# Side-chain swaps in a minibinder against an L,D-transpeptidase domain protein

A phenylalanine on a strand of the target, an L,D-TPase catalytic domain-containing protein, offered both an aromatic ring to pack against and a backbone to pair with. A 92-residue minibinder met this site mainly through its fourth strand and first helix. All structures and changes in binding were computed, and none was measured experimentally.

Target sequence: MEKCRYYWYVIALLLLPLSGFVRSNDLYNARLNSANINPDKIFLLIDKSDYRLYLYEDVTLRKIYKVVFGNKDQSDKLSEGDRRTPEGTFHILSKRFDNRWSRFLLIDYPNEDSWQKFYQRQSKGALSGNASIGGGIGIHGVEYNAGIRDSYVEGRINWTLGCISMKNADVNELYEVIKVGTPVVIRR

Starting binder: GPVTEEDVERFKRLVAKEYGISESEVNYKILEASNGDRVITHKKKVQTPDGERYEYSFLNPERDSFMSLMVPLNLSLEEALRKYEEIAKRGP

Here is the predicted structure of the unmutated complex.
């Protein structure tokens, strides 16, 4: 529950009785489109511990999305095959329609920081000898043909191989408002 | 199969929507992918914090697939097409 975080950030700036205060439930239900948000000002924050994607326009939190991952172990990705989601600052590298997952928003993992961490771990003996850094990490919908439904996201059921999964309606909305190049921060 | 007039009109609508431009501003090329599919593409320059880049849009009508992809300015059209193919092939 993120109720205290919202009240901390929002209540300090609001006047009673109603002066733009937004409850956390309203941020889940807000609807975004290209007419009501500036894509050049968007950044995304994925918090693995919260199972949430926060969408900011500049300094304003505009929307919260529910998300799930692959591994319940929420530590940083070490190598391909660990089903963990990488941490760091990334950017949307491509975005597409996708028949399996509705939309797919590819991030630029592995980036330079990803490689620096990988080599450092390798030098310390923290990786198996055959480890690969991996790739193909992105944000996408559920997979109806495999029996993966929105209830997996609602129930925090991790099912991916390291990607970030959203409900199909949510990733469709996200696709419509972000652009290639949009920053994506992923943390625990 | 061959690209139809309807495929081109659909492509123009998708690109126009993506970039907030009129359909008449959408130029395009038709290319053949390595697997024989025909793809429709549009290229524009975009400004990023790291300098200028190309942003390509691709529609593959045979697969009902639309993708936007950012590449460095030094990539040729053929290299951009190969990068598109590599990304489109990736699994989950």

Each variant was built on and compared with the working design, the best so far. All swaps were in the binder.

## Met67Gln + Met70Tyr

Met67Gln + Met70Tyr reduced predicted binding. On the fourth strand, Met67 had rested against target Ser94 and Arg96, and Met70 against target Val180. The variant could not be placed reliably, and neither swap could be blamed alone.

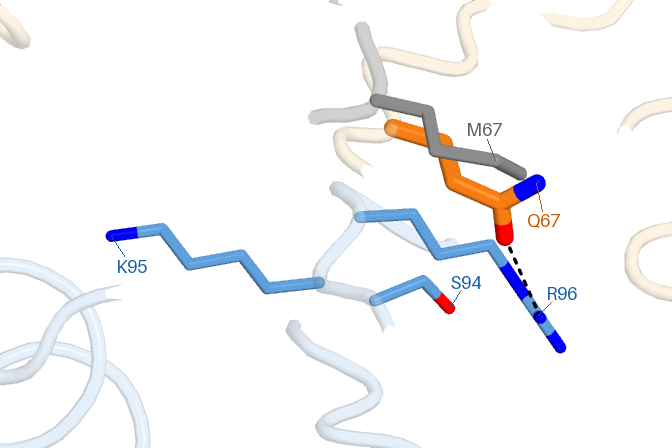
Met67Gln beside target Ser94, Lys95 and Arg96, with the old side chain gray, the new one orange and target residues blue. The close-ups each come from a single predicted structure, whose polar contacts are dashed; only those that persist from model to model count as bonds in the text.

## Met67Ile

Met67Ile also came out behind in the prediction. Its placement was uncertain, but isoleucine, branched near the backbone, may have lacked methionine's flexible reach toward target Ser94 and Arg96.

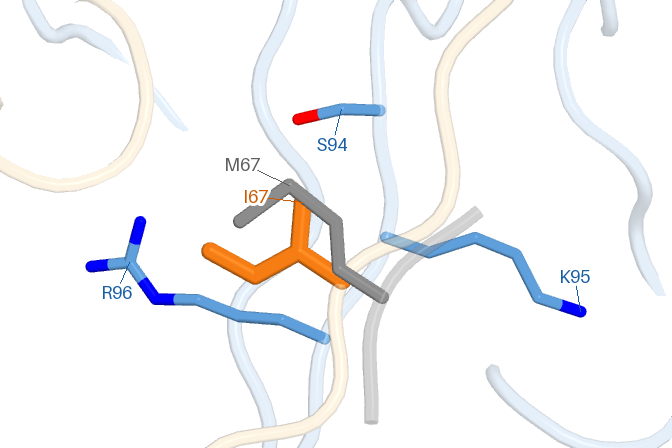
Met67Ile beside target Ser94, Lys95 and Arg96.

## Glu18Gln

Glu18Gln gave a predicted loss. It removed the charge behind a salt bridge from the first helix to target Lys95. The starting design may have depended on that pairing, though no dependable structure emerged to confirm it.

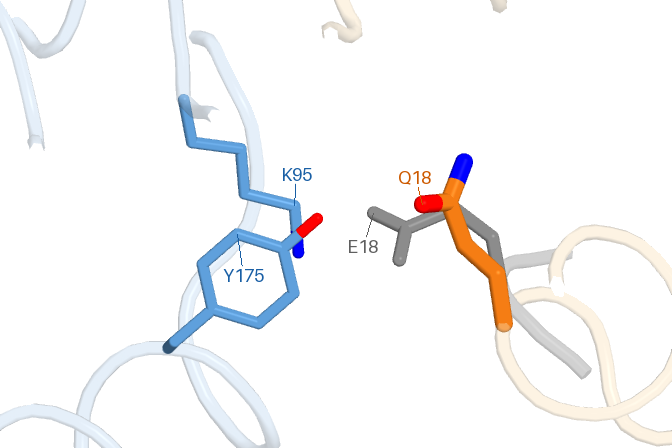
Glu18Gln near target Lys95 and Tyr175.

## Glu18Asp + Arg90Glu

Predicted binding fell with Glu18Asp + Arg90Glu, so the start remained the working design. One swap shortened the acid facing target Lys95; the other reversed a terminal-loop charge that had grazed target Arg96, Leu106 and Gly136. The new contacts were unresolved.

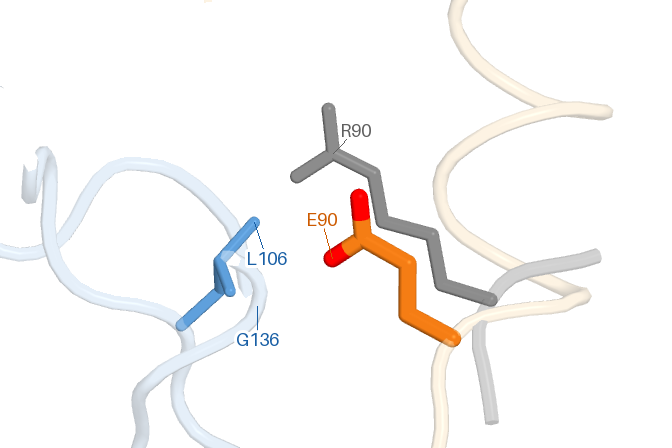
Arg90Glu near target Leu106 and Gly136.

## Leu69Phe + Arg90Leu

Leu69Phe + Arg90Leu brought a large predicted gain and was carried forward. Phe69 lay against target Ser94, as leucine had. Leu90 packed against target Leu106 and hydrogen-bonded through its backbone to target Arg96, although binder Met67 and Ile87 lost some packing. A nonpolar neighbor plausibly suited Leu106 better than arginine, but the swaps were not separated.

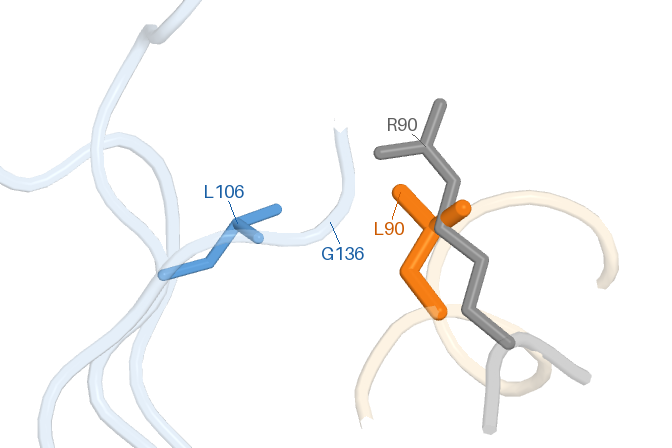
Arg90Leu near target Leu106 and Gly136.

## Pro92Gln

Pro92Gln improved predicted binding and was kept. The terminal proline had contacted target Arg100, Trp101, Phe104, His140 and Cys163. Glutamine instead hydrogen-bonded to the target backbone at Gly135, Gly136 and Leu161 and packed against Ile137 and Leu161. Its hydrogen-bond donors, which proline lacks, may have allowed this arrangement.

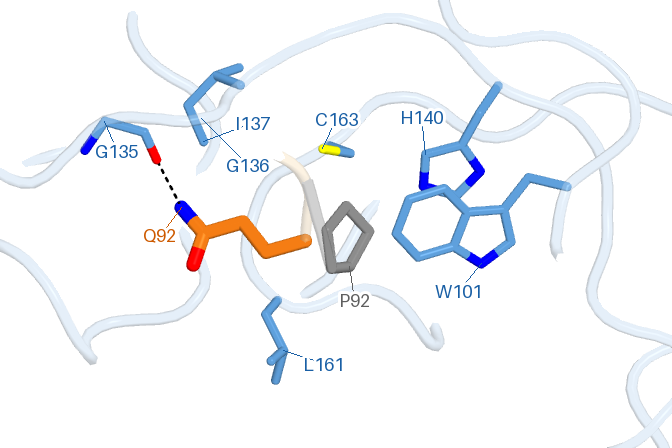
Pro92Gln among target Trp101, Gly135, Gly136, Ile137, His140 and Leu161.

## Ser68Val + Phe69Leu

Ser68Val + Phe69Leu came out ahead in the prediction and became the working design. Val68 kept serine's backbone bond to target Lys95 and added packing against Lys95 and Val180, while the restored Leu69 still met target Ser94. Binder Met70 gained a backbone bond to target Leu93, Met67 and Ile87 recovered their packing, and Gln92 lost its bond to target Gly136. Valine's nonpolar surface and preference for strands may have contributed.

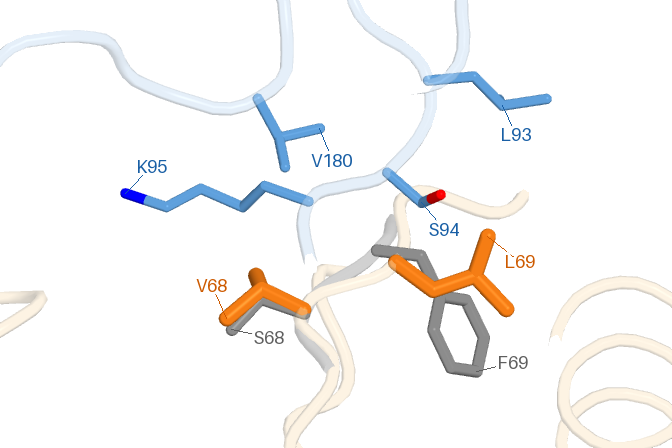
Ser68Val + Phe69Leu against target Leu93, Ser94, Lys95 and Val180.

## Asp50Leu + Gln92Pro

Predicted binding improved with Asp50Leu + Gln92Pro, and both were retained. Neither outgoing loop residue had a stable contact in the working design, despite glutamine's earlier bonds. Leu50 now lay against target His91, and Pro92 against target His140. Binder Pro49, Leu69 and Met70 added packing with target Pro183, Leu93 and Gly181, respectively, suggesting a closer fit around the strand.

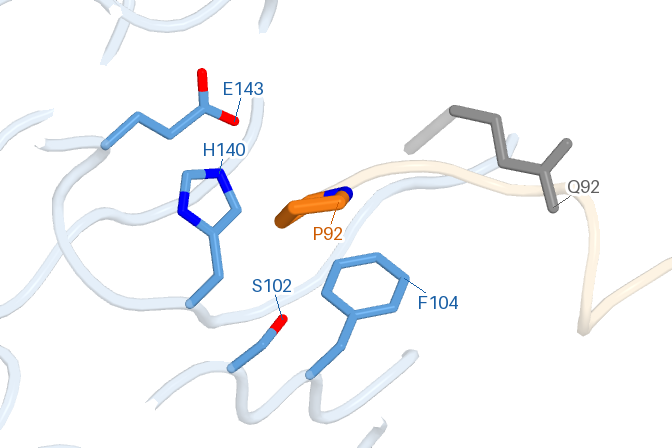
Gln92Pro near target Phe104, His140 and Glu143, with the old binder overlaid on the new pose.

## Lys17Arg + Glu55Phe

Lys17Arg + Glu55Phe left predicted binding essentially unchanged and was not kept. Lysine's salt bridge from the first helix to target Glu176 dwindled to a marginal contact with arginine. On the third strand, Phe55 met target Val180 as glutamate had, with no evident benefit from the ring.

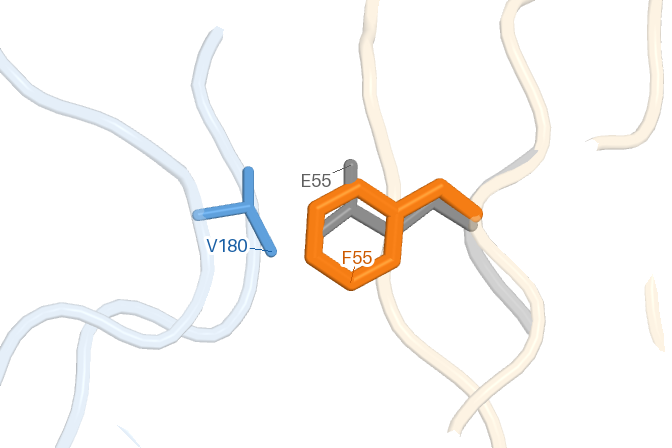
Glu55Phe beside target Val180.

## Ser65Arg + Phe66Leu

Ser65Arg + Phe66Leu came out about level in the prediction and was set aside. Where serine had simply touched target Asp98, arginine formed a salt bridge, but it also approached the positive target Arg96, perhaps offsetting the attraction. Leu66 preserved both the backbone bond and the packing with target Phe97.

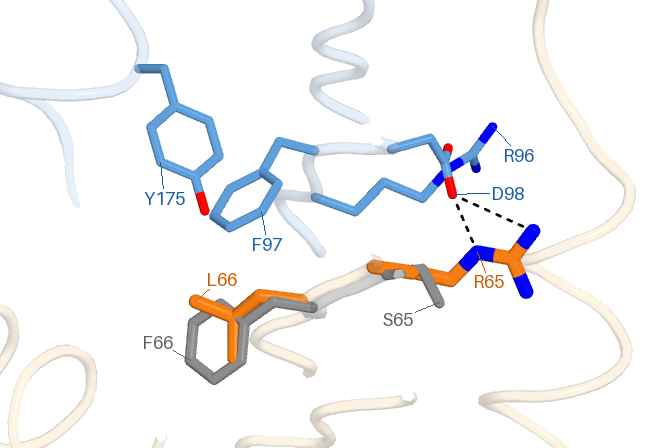
Ser65Arg + Phe66Leu near target Arg96, Phe97 and Asp98.

## Met67Glu + Gly91Val

Met67Glu + Gly91Val made no clear predicted difference, and the working design stood. Glu67 kept methionine's packing and added a hydrogen bond to target Ser94. Val91 engaged target Arg96, Phe104 and Gly136, where glycine had only brushed Phe104. Lost packing on target Lys95 and the loss of binder Leu90's bond to Arg96 may have balanced these additions.

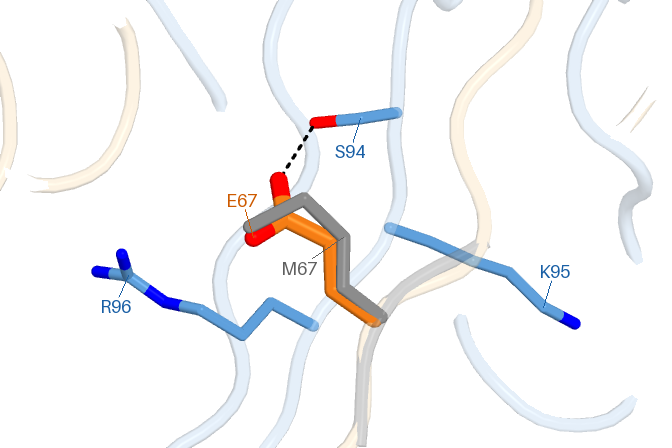
Met67Glu beside target Ser94, Lys95 and Arg96.

## Phe66Glu + Leu69Glu

Phe66Glu + Leu69Glu caused a large predicted loss and was discarded. Glu66 still touched target Phe97 but lacked the backbone bond, and binder Leu14 left that ring. Glu69 retained little of leucine's contact with target Leu93 and Ser94. Charges are costly to shield from water, which probably unsettled the strand pairing.

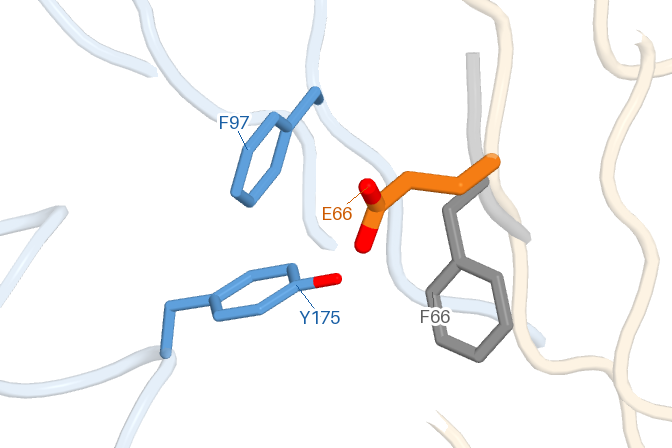
Phe66Glu near target Phe97 and Tyr175.

## Glu55Val + Ala88Thr

With Glu55Val + Ala88Thr, predicted binding held steady, and neither was adopted. Valine packed against target Val180 like glutamate, suggesting a tolerant position. In the second helix, Thr88 gave up alanine's backbone bond to target Arg96 at no apparent net cost.

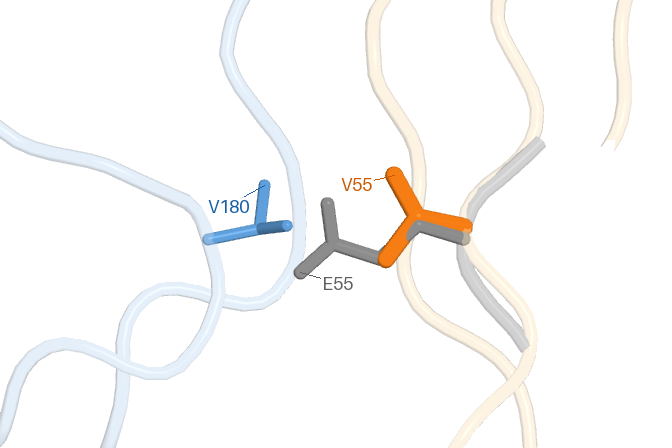
Glu55Val beside target Val180.

## Leu14Phe + Met67Gln

Leu14Phe + Met67Gln was roughly neutral in the prediction and was not retained. Phe14 took over leucine's contact with target Phe97. Gln67 kept methionine's packing and hydrogen-bonded to target Ser94. This cast suspicion on Met70Tyr in the first variant, although the surrounding design had since changed.

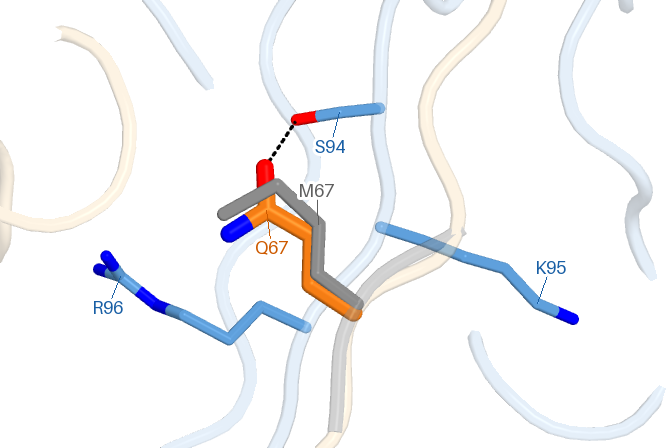
Met67Gln beside target Ser94, Lys95 and Arg96.

## Met67Asp + Gly91Met

Met67Asp + Gly91Met sharply reduced predicted binding and was dropped. Asp67 formed a salt bridge with target Arg96 but no longer reached Ser94, while Met91 pressed against target Arg96 and Phe104. The binder shifted, losing packing on target Lys95, Asp98 and Val180. Since Met67Glu + Gly91Val had been tolerated, aspartate's shortness or the new methionine's length seemed a likelier cause than charge.

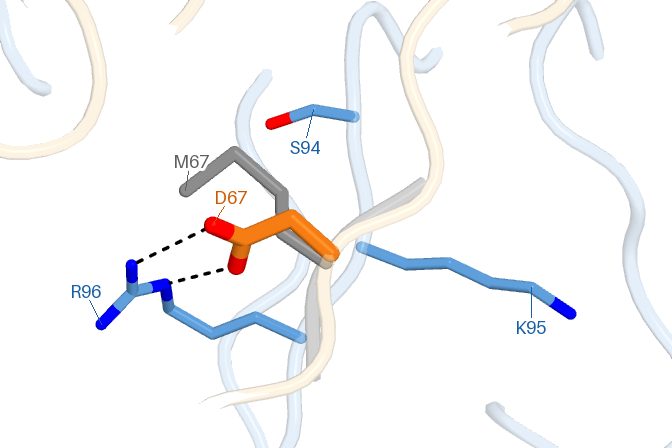
Met67Asp beside target Ser94, Lys95 and Arg96.

## Glu18Leu + Ala88Arg

Predicted binding was about unchanged by Glu18Leu + Ala88Arg, which was not carried forward. Glutamate's salt bridge to target Lys95 and alanine's backbone bond to target Arg96 both gave way to faint contacts. A new backbone bond from binder Asp64 to target Asn99 may have compensated, or this design may have needed the bridge less than the start did.

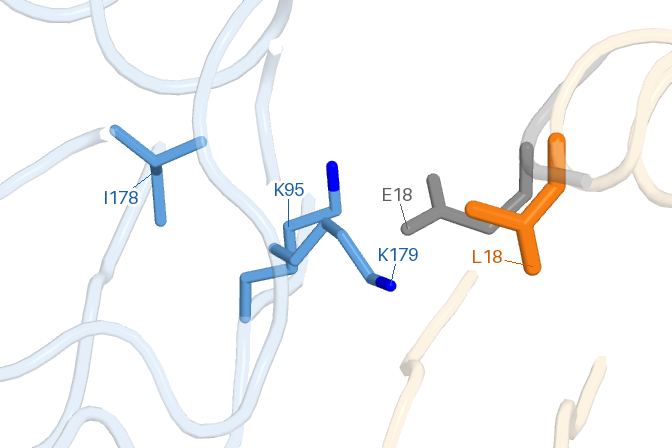
Glu18Leu near target Lys95, Ile178 and Lys179.

## Leu50Tyr + Pro92Tyr

Leu50Tyr + Pro92Tyr fell behind in the prediction and was not kept. Tyr50 retained the packing on target His91 and added a hydrogen bond, but binder Pro49 lost contact with target Pro183. Tyr92 lay against target Arg100 instead of His140. Either ring may have been too bulky for its loop's previous fit.

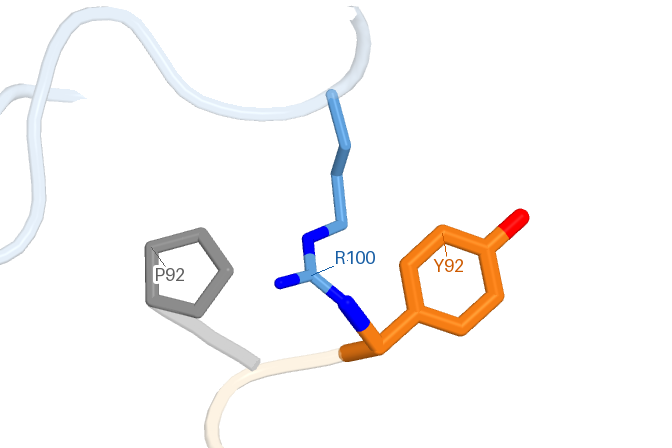
Pro92Tyr near target Arg100, with the old binder overlaid on the new pose.

## Asp50Leu + Ser68Val + Arg90Leu

The best design combined Asp50Leu + Ser68Val + Arg90Leu, positions 69 and 92 having reverted. Its predicted binding was far better than the start's, and its interface was modelled with confidence.

Final binder: GPVTEEDVERFKRLVAKEYGISESEVNYKILEASNGDRVITHKKKVQTPLGERYEYSFLNPERDSFMVLMVPLNLSLEEALRKYEEIAKLGP

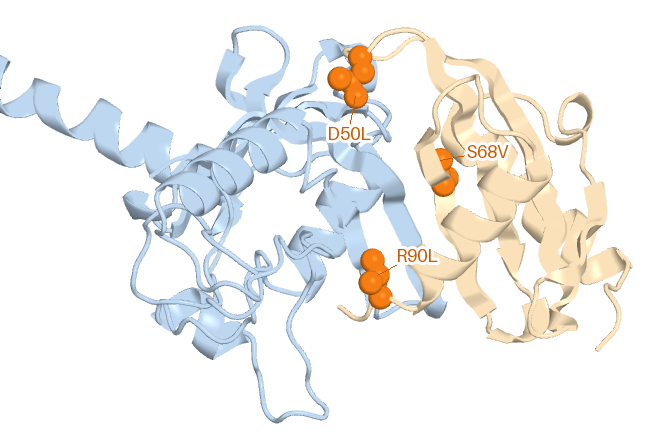
The final complex, with the target pale blue, the binder pale orange and side chains that differ from the start as orange spheres.

The predictions favored a binder strand, positions 66 to 70, whose backbone paired with target Phe97, Lys95 and Leu93. Its preferred side chains were mostly nonpolar: phenylalanine or leucine at 66, valine at 68, leucine at 69 and methionine at 70. Position 67 accepted long, flexible methionine, glutamine or glutamate. Around the strand, the favored design set Leu50 against target His91 and Leu90 against target Leu106, and kept Glu18 opposite target Lys95, while positions 14 and 55 tolerated other nonpolar residues.

The predictions disfavored isoleucine at 67 and, in the starting design, glutamine at 18. On the evidence of paired swaps, they also argued against acids at 66 and 69, aspartate at 67 with methionine at 91, and tyrosines at 50 and 92.